# Fitting a minibinder to a Streptomyces HEAT repeat protein

The target was a HEAT repeat domain-containing protein from Streptomyces, possibly just one domain of it. Its binding site ran across several helices, where many acidic side chains lay among aromatic, aliphatic and basic ones.

Target sequence: MTGPKSPTAWIESARQELDAPDAGRRDSCLEVVSDVLETGLLARDDAARDDAVRVVERLVAVALSDEGYELRESALHALCTATAPYELTHRVVAPLAAADGMEPLLLEYVLGVLGATGDRAALPAVGRFLRHHDSGVRREAADAVKELRWRLHPAREGTA

Starting minibinder, 64 residues: MNRELYRYGEDVARRAVERGIGFAAVAAIVRDYASRFAPASETKHIVKFARHKFDFYQRSKAMQ

Predicted complex (target, then binder):
């Protein structure tokens, strides 16, 4: 119980720091956000979970913004760590599917987020990248399709 | 620019997951190696990307 701020106080602080004028502070905030989301602690309280979803939506906005590479990468990293613990649905992260012009390494993050949703609706979005000109993006897209198919058809169906 | 360093970090993460080694060790290995060839800002990105792949490889073990 002791240690970091309460979930509600943390969320409000994180929202304020994401608007800080200094990019270094915003980047440091994104690293803290990633660490806290990774724990899944905000998912155990209904009010904190609603606020965590708002932070996730803000992270999506940062990833798609005119921010520099480092901030967009930090936002995408945080989204990757949050997707499984919070069971993010495709709806929450769906705007990432429009990231066609993003730098290839950032697209690899986007594909990781979409794959980790386990949501059938993400299949068309990841599938478009199977023919991307960048080999890393193509490989990440294939991995995302594999993860989605596995989550939709768990191993119990695959036993012979 | 240093795409090969990103792929190195990816490979370290994959091998670590196969051996049950935690990300703290991956981060140390990747940071030490990448810092010899890339500035601190890019090294930070390389380590973050290695974490992304580490998490994927951990989930991938569960798919088996």
């Amino acid at each position: 119980m002791t240690g970091p701020k309460s979930p509600t106080a943390w969320i409000e602080s994180a929202r304020q720091e994401l608007d800080a004028p200094d990019a270094g502070r915003r980047d440091s905030c994104l690293e803290v956000v990633s660490d806290v989301l990774e724990t899944g602690l905000l998912a155990r309280d209904d009010a904190a979970r609603d606020d965590a979803v708002r932070v996730v939506e803000r992270l999506v906005a940062v990833a798609l913004s005119d921010e520099g590479y480092e901030l967009r990468e930090s936002a995408l990293h945080a989204l990757c760590t949050a997707t499984a613990p919070y069971e993010l649905t495709h709806r929450v992260v769906a705007p990432l599917a429009a990231a066609d012009g993003m730098e290839p390494l950032l697209l690899e993050y986007v594909l990781g987020v979409l794959g980790a949703t386990g949501d059938r609706a993400a299949l068309p979005a990841v599938g478009r990248f199977l023919r991307h000109h960048d080999s890393g993006v193509r490989r990440e897209a294939a991995d995302a399709v594999k993860e989605l198919r596995w989550r939709l058809h768990p191993a119990r169906e695959g036993t012979a | 620019m240093n795409r090969e360093l990103y792929r190195y970090g990816e490979d370290v993460a994959r091998r670590a997951v196969e051996r049950g080694i935690g990300f703290a060790a991956v981060a140390a290995i990747v940071r030490d190696y990448a810092s010899r060839f890339a500035p601190a800002s890019e090294t930070k990105h390389i380590v973050k990307f290695a974490r992304h792949k580490f998490d994927f490889y951990q989930r991938s073990k569960a798919m088996q």

All structures and effects on binding described here were a model's predictions, presumably sensible estimates, and none was measured.

The binder's helix 3 supplied most of the starting interface, from K44 beside target D27 and E31 to M63 against target W150. Its helix 1 met target L105, E108, D134 and R139. Each mutant was made from the best binder so far, called the incumbent, and compared with it.

## Helix 3 and the target's acidic face

The first mutant combined S41→N with R51→Y and ranked about level with the start, which remained the incumbent. Binder R51 had formed a salt bridge with target E38 and rested against target H77, whereas tyrosine offered only a hydrogen bond to E38. Binder N41 hydrogen-bonded to target E70, which serine had only grazed, and binder M63 reached target R151. These gains may have balanced the losses.

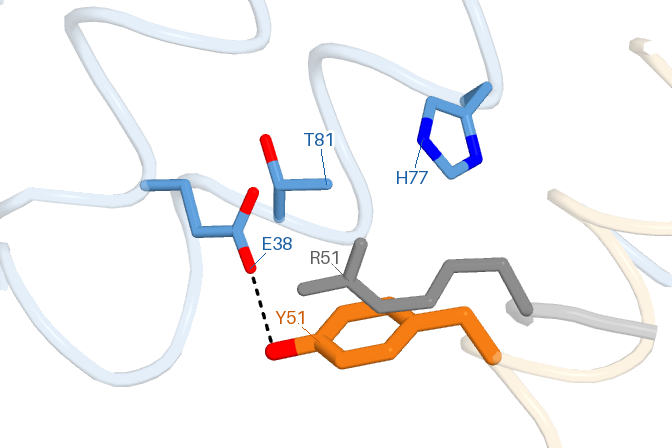
R51→Y near target E38 and H77, with the old side chain gray, the new one orange and target residues blue. The close-ups each come from a single predicted structure, whose polar contacts are dashed; the text goes by what most predictions agree on, which may be fewer bonds.

For F56→Q with R59→Y, the predicted effect was negative. Binder F56 had lain against target D143, and glutamine instead hydrogen-bonded to target E140. Tyrosine at binder position 59 leaned on target E147 and R151 but, being uncharged, could not replace arginine's salt bridge to E147. Binder M63 also lost contact with that glutamate.

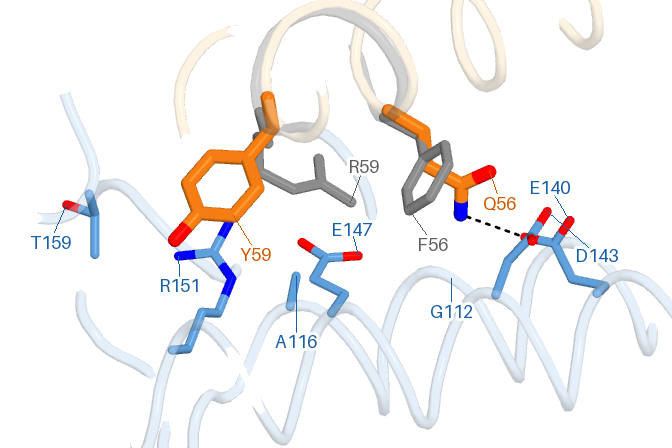
F56→Q and R59→Y with target E140, D143, E147 and R151.

R59→Y alone ranked far lower than the incumbent. The binder could no longer be placed reliably, so there were no new contacts to interpret. Losing the salt bridge to target E147 was a plausible cause, as was a poor fit of the ring. The previous mutant's smaller drop suggested that F56→Q had partly cushioned this mutation.

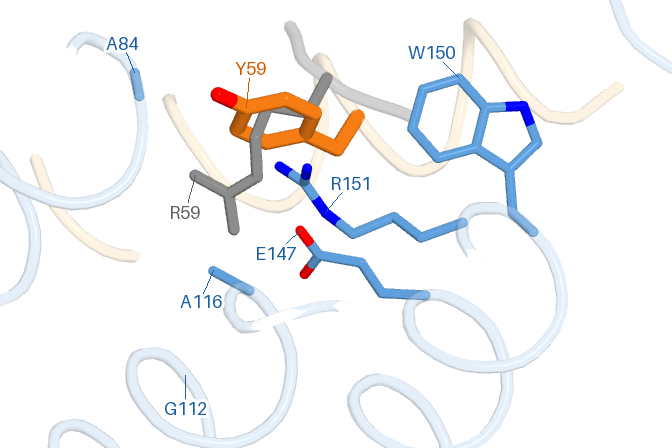
R59→Y with target E147, W150 and R151.

## Helix 1 and the surface around target E108

The mutant carrying R7→K and E10→D ranked lower. Binder R7 had paired with target E108, and binder E10 with target R139, although each also sat near a like charge. Afterwards K7 had no stable partner and D10 only brushed R139. Both mutations preserved charge while shortening the side chain, so the problem was probably reach.

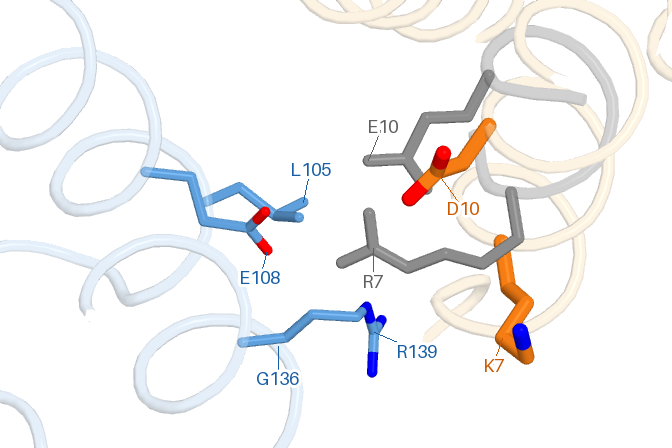
R7→K and E10→D with target L105, E108 and R139.

Combining R7→N with K44→R had a negative predicted effect. Binder R44 kept lysine's salt bridges to target D27 and E31, but the short, neutral N7 lost the bridge to target E108. That loss seemed the likelier cause, though neither mutation was tested alone. New contacts from binder S41 to target E70 and binder H45 to target S74 evidently did not compensate.

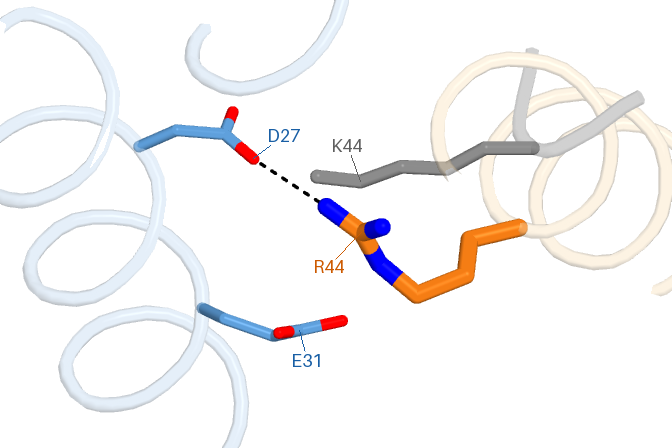
K44→R with target D27 and E31.

F49→Y left the ranking essentially unchanged. Binder F49 had nestled against target L105, E108 and Y109, with a backbone hydrogen bond to Y109. Tyrosine preserved all of this and added a hydrogen bond to E108, while binder H52 gained contact with target G112. A new hydrogen bond often brings little benefit when both partners must give up water to form it, which may have applied here.

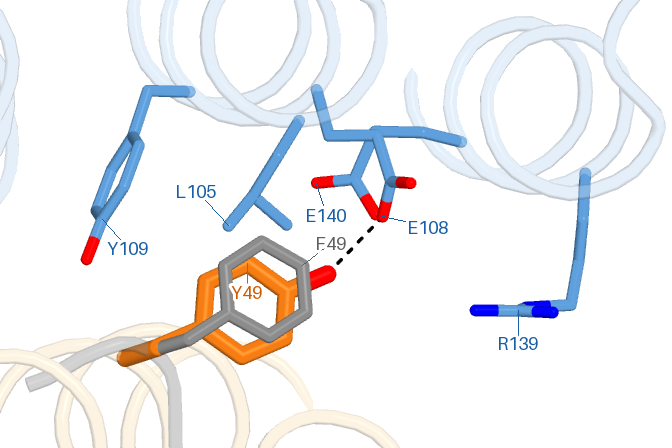
F49→Y with target L105, E108 and Y109.

With F49→V and A62→I, the predicted effect was strongly negative, and no trustworthy arrangement of the complex emerged. Binder A62 had made no lasting contact with the target, so suspicion fell on position 49, where a short, branched valine might fail to reach target L105 and Y109. Valine and isoleucine also suit helices less well than the residues they replaced, so either mutation could have contributed.

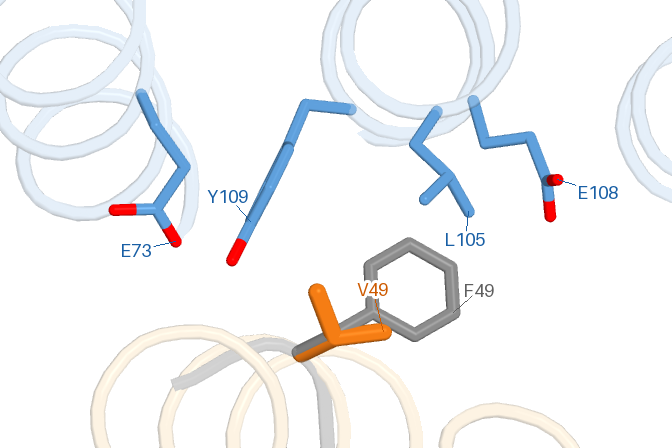
F49→V overlaid on the incumbent's pose, with target L105, E108 and Y109.

F49→K ranked alongside the incumbent, which was still the starting design. Lysine gave up the ring's contact with target L105 but still lay along target E108 and Y109, and it formed salt bridges with target E108 and E140. An aromatic ring therefore appeared dispensable: a long chain with a positive tip could trade some packing for charge pairing.

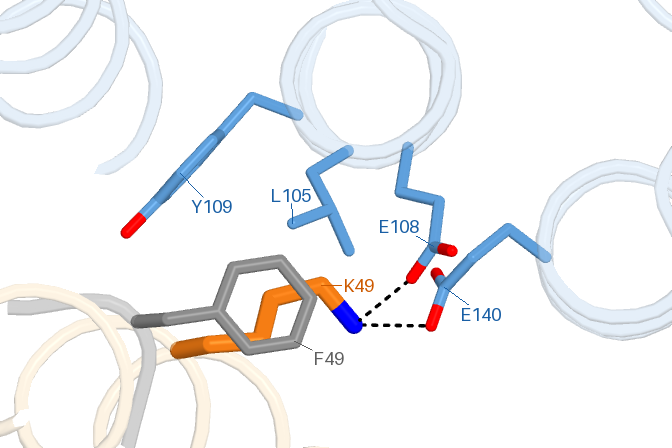
F49→K with target L105, E108, Y109 and E140.

## Along helix 3, from target E73 to E147

K48→R together with R51→E ranked higher, and this mutant became the incumbent. Binder R48 kept lysine's salt bridges to target E31 and E73 and its hydrogen bond to target S74. It lost the links to target D27 and Y109 but settled against target H77. Binder E51 hydrogen-bonded to that histidine, while replacing a salt bridge to target E38 with a potentially repulsive approach.

Arginine's flat guanidinium group packs well on rings, so a better fit around target H77 may have outweighed the repulsion. The contacts did not settle this, and neither mutation could take the credit alone.

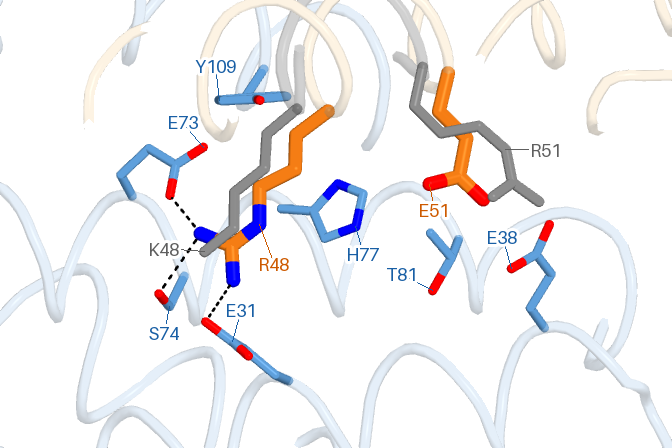
K48→R and R51→E with target E31, E38, E73, S74 and H77.

The pair E10→N and F56→H ranked far lower than the new incumbent. Binder N10 lost glutamate's salt bridge to target R139. Binder F56 had touched target D143 and E147, whereas histidine kept only D143, adding a hydrogen bond to it. Salt bridges from binder R3 to target E108 and binder R48 to target E73 also disappeared, suggesting a disturbance across the interface.

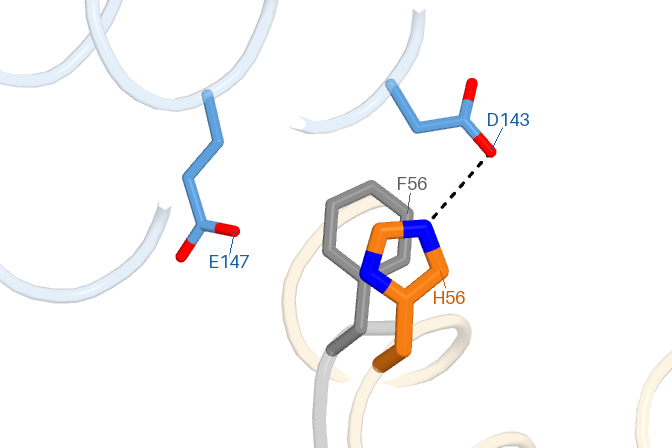
F56→H with target D143 and E147.

F56→E with R59→N had a large negative predicted effect. The binder's placement became uncertain, leaving only the old contacts as a guide. Glutamate would have put a negative charge where phenylalanine had met target D143 and E147, and asparagine could not maintain arginine's salt bridge to E147. Together they probably made this stretch a poor match for the acidic surface opposite.

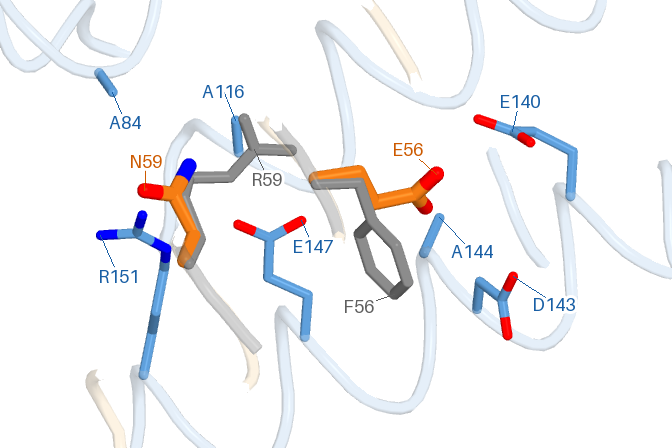
F56→E and R59→N overlaid on the incumbent's pose, with target E140, D143 and E147.

The mutant with H45→W and M63→K ranked far lower, and its docking could not be modelled with confidence. Binder H45 had fitted against target Y69, E70 and E73, where tryptophan may have been too bulky. Binder M63 had rested on target E147 and W150, and lysine may have replaced its nonpolar surface poorly. The two explanations could not be separated.

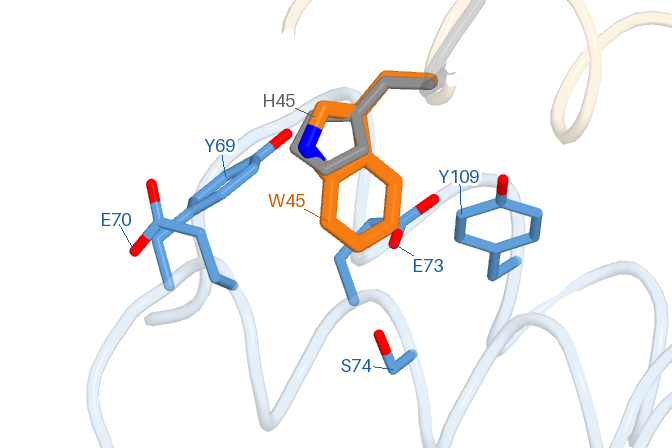
H45→W overlaid on the incumbent's pose, with target Y69, E70 and E73.

The predicted effect of H45→R was positive, and the mutation was carried forward. Histidine had simply packed against target Y69, E70 and E73; arginine left Y69 and formed salt bridges with both glutamates. A long, reliably positive side chain plausibly suited this acidic patch. Farther along, binder F56 and S60 gained contact with target W150, although binder R48 lost its bridge to target E31.

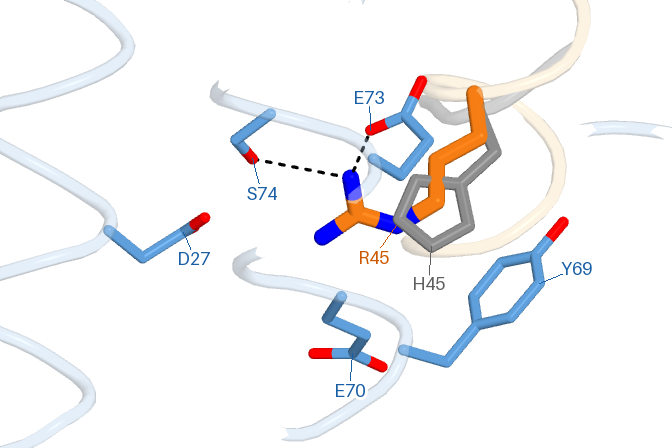
H45→R with target Y69, E70 and E73.

## The target helix bearing D143 and W150

S60→L ranked lower. Binder S60 had touched target W150, while the larger leucine lay against target D143 and E147. One helical turn away, binder F56 lost W150 and picked up target E140, and binder K53 exchanged its salt bridge to target D143 for one to target E108. The added bulk may have pushed these neighbors into a less favorable arrangement.

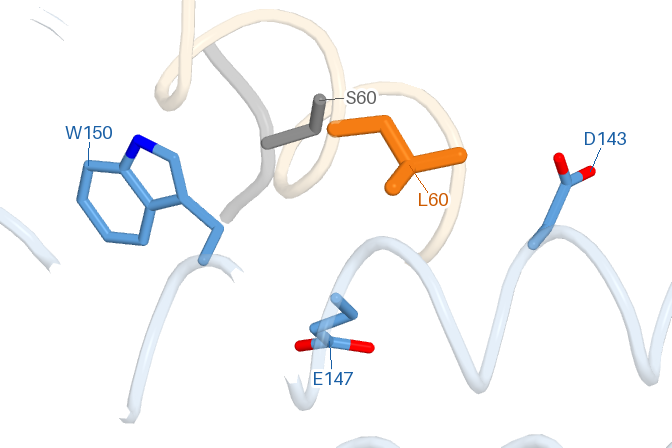
S60→L with target D143, E147 and W150.

F56→L combined with S60→L ranked higher, and both mutations entered the incumbent. Binder L56 kept only phenylalanine's contact with target D143, while binder L60 left target W150 to lie across target D143, K146 and E147. Even charged residues have hydrocarbon stems on which leucine can pack. Elsewhere, binder R45 lost its salt bridge to target E73.

Since S60→L had ranked lower beside phenylalanine, the smaller residue at 56 probably made room for it. F56→L was never tested alone, so the gain belonged to the pair.

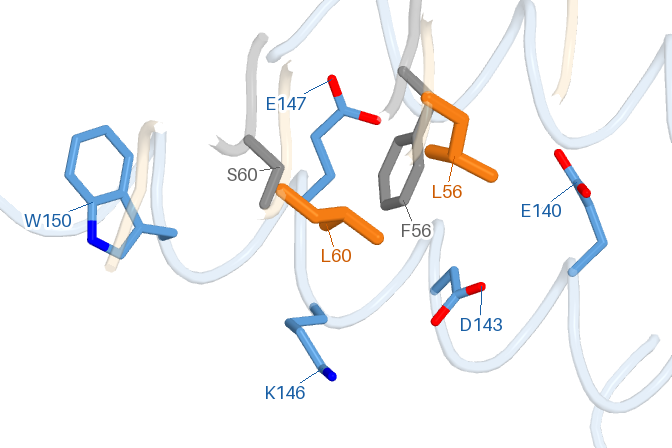
F56→L and S60→L with target D143, K146, E147 and W150.

For L56→Q with R59→M, the predicted effect was strongly negative. Glutamine exchanged leucine's packing on target D143 for a hydrogen bond to target E140. Methionine only skimmed target E147 and R151, where arginine had both packed and paired with E147. Giving up nonpolar contact and charge attraction together probably loosened this end of the helix.

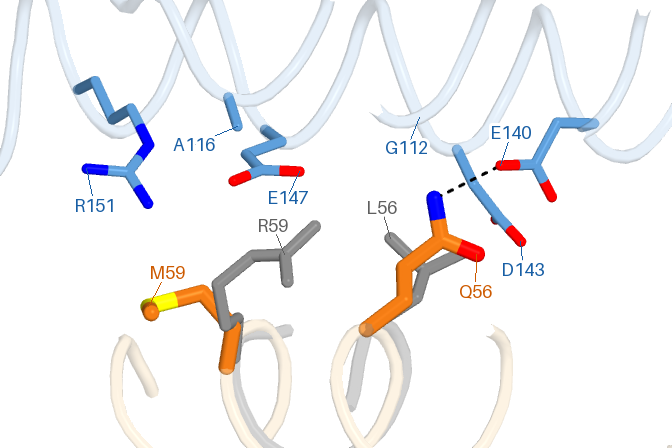
L56→Q and R59→M with target E140, D143, E147 and R151.

## Both binder helices, from target L105 to E147

M1→D with E10→D made no appreciable difference to the ranking and was not kept. Binder M1 had touched target Y69 and L105, but aspartate found no regular partner. Binder D10 lost the salt bridge to target R139 and stayed near the like charge of target E108. New links from binder R45 to target E70 and binder E51 to target H77 may have offset these losses.

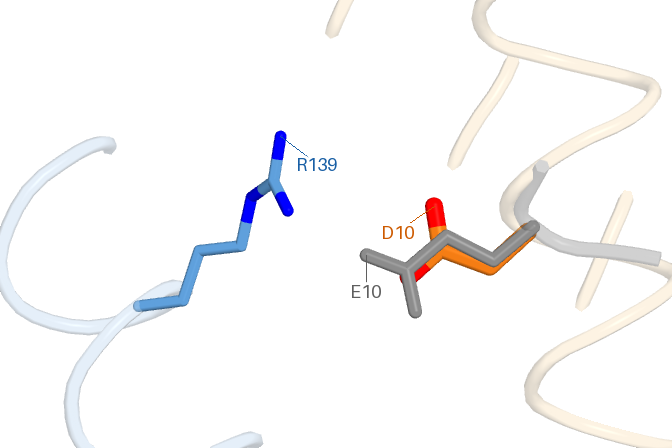
E10→D with target R139.

The predicted effect of R7→K with F49→M was neutral, so the incumbent stayed. Binder K7 lost arginine's salt bridge to target E108 and lay against the similarly charged target R139, but binder R3 took up a bridge to E108, perhaps compensating. Binder M49 retained the contacts with target L105 and Y109 while losing E108, consistent with that position accepting several long side chains.

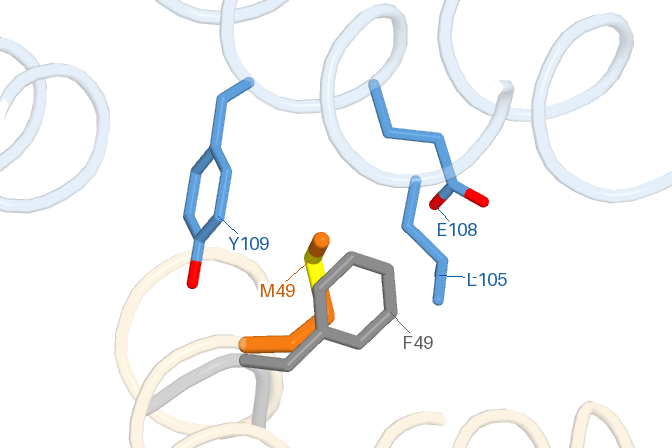
F49→M with target L105, E108 and Y109.

L56→R with R59→L ranked about even with the incumbent and did not replace it. Binder L59 still touched target E147 but could not form a salt bridge. Binder R56 left target D143, reached target G112 and paired with target E140 and E147. The positive charge had effectively moved one helical turn, which may explain why removing R59 was tolerated here.

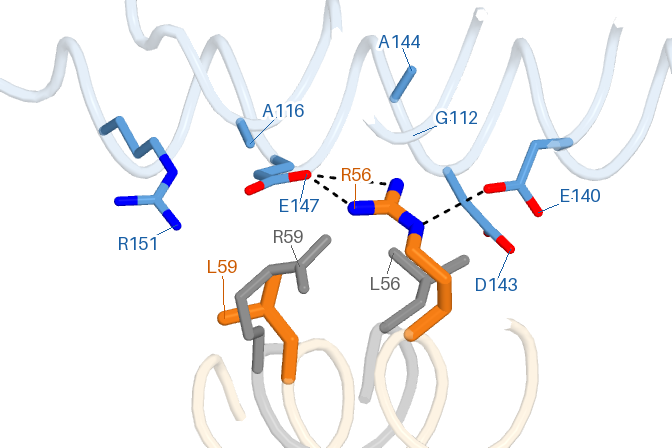
L56→R and R59→L with target G112, E140, D143 and E147.

## The interface as a whole

The best design carried H45→R, K48→R, R51→E, F56→L and S60→L. It ranked far higher than the start, and its interface was predicted with confidence.

Final sequence: MNRELYRYGEDVARRAVERGIGFAAVAAIVRDYASRFAPASETKRIVRFAEHKFDLYQRLKAMQ

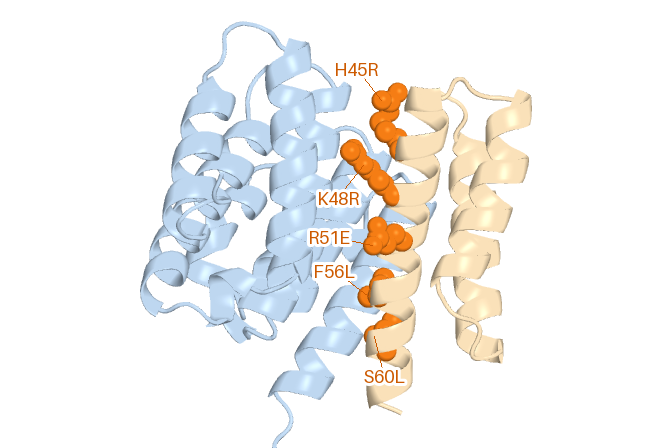
The final complex, with the target pale blue, the binder pale orange and side chains differing from the start as orange spheres.

The predictions favored a binder whose helix 3 presented long, positive side chains to the target's acids: K44 to target E31, R45 and R48 around target E73, and K53 to target E108 and E140. They also favored an arginine within reach of target E147, from either binder position 59 or 56. Positive charge was not required everywhere, since binder E51 was accepted alongside R48.

For packing, the predictions favored a long or aromatic residue at binder position 49 against target Y109, and leucines at 56 and 60 together near target D143. Binder H52 and M63 completed this surface at target Y109 and W150, though their contributions were never isolated. On binder helix 1, shortening either R7 or E10 was tolerated in some combinations, but shortening both ranked lower.

The predictions argued against leaving target E147 without a positive partner, and against placing binder L60 beside F56. Valine at binder position 49, tryptophan at 45, and glutamate or histidine at 56 also looked best avoided, although each was seen only in the company of a second mutation.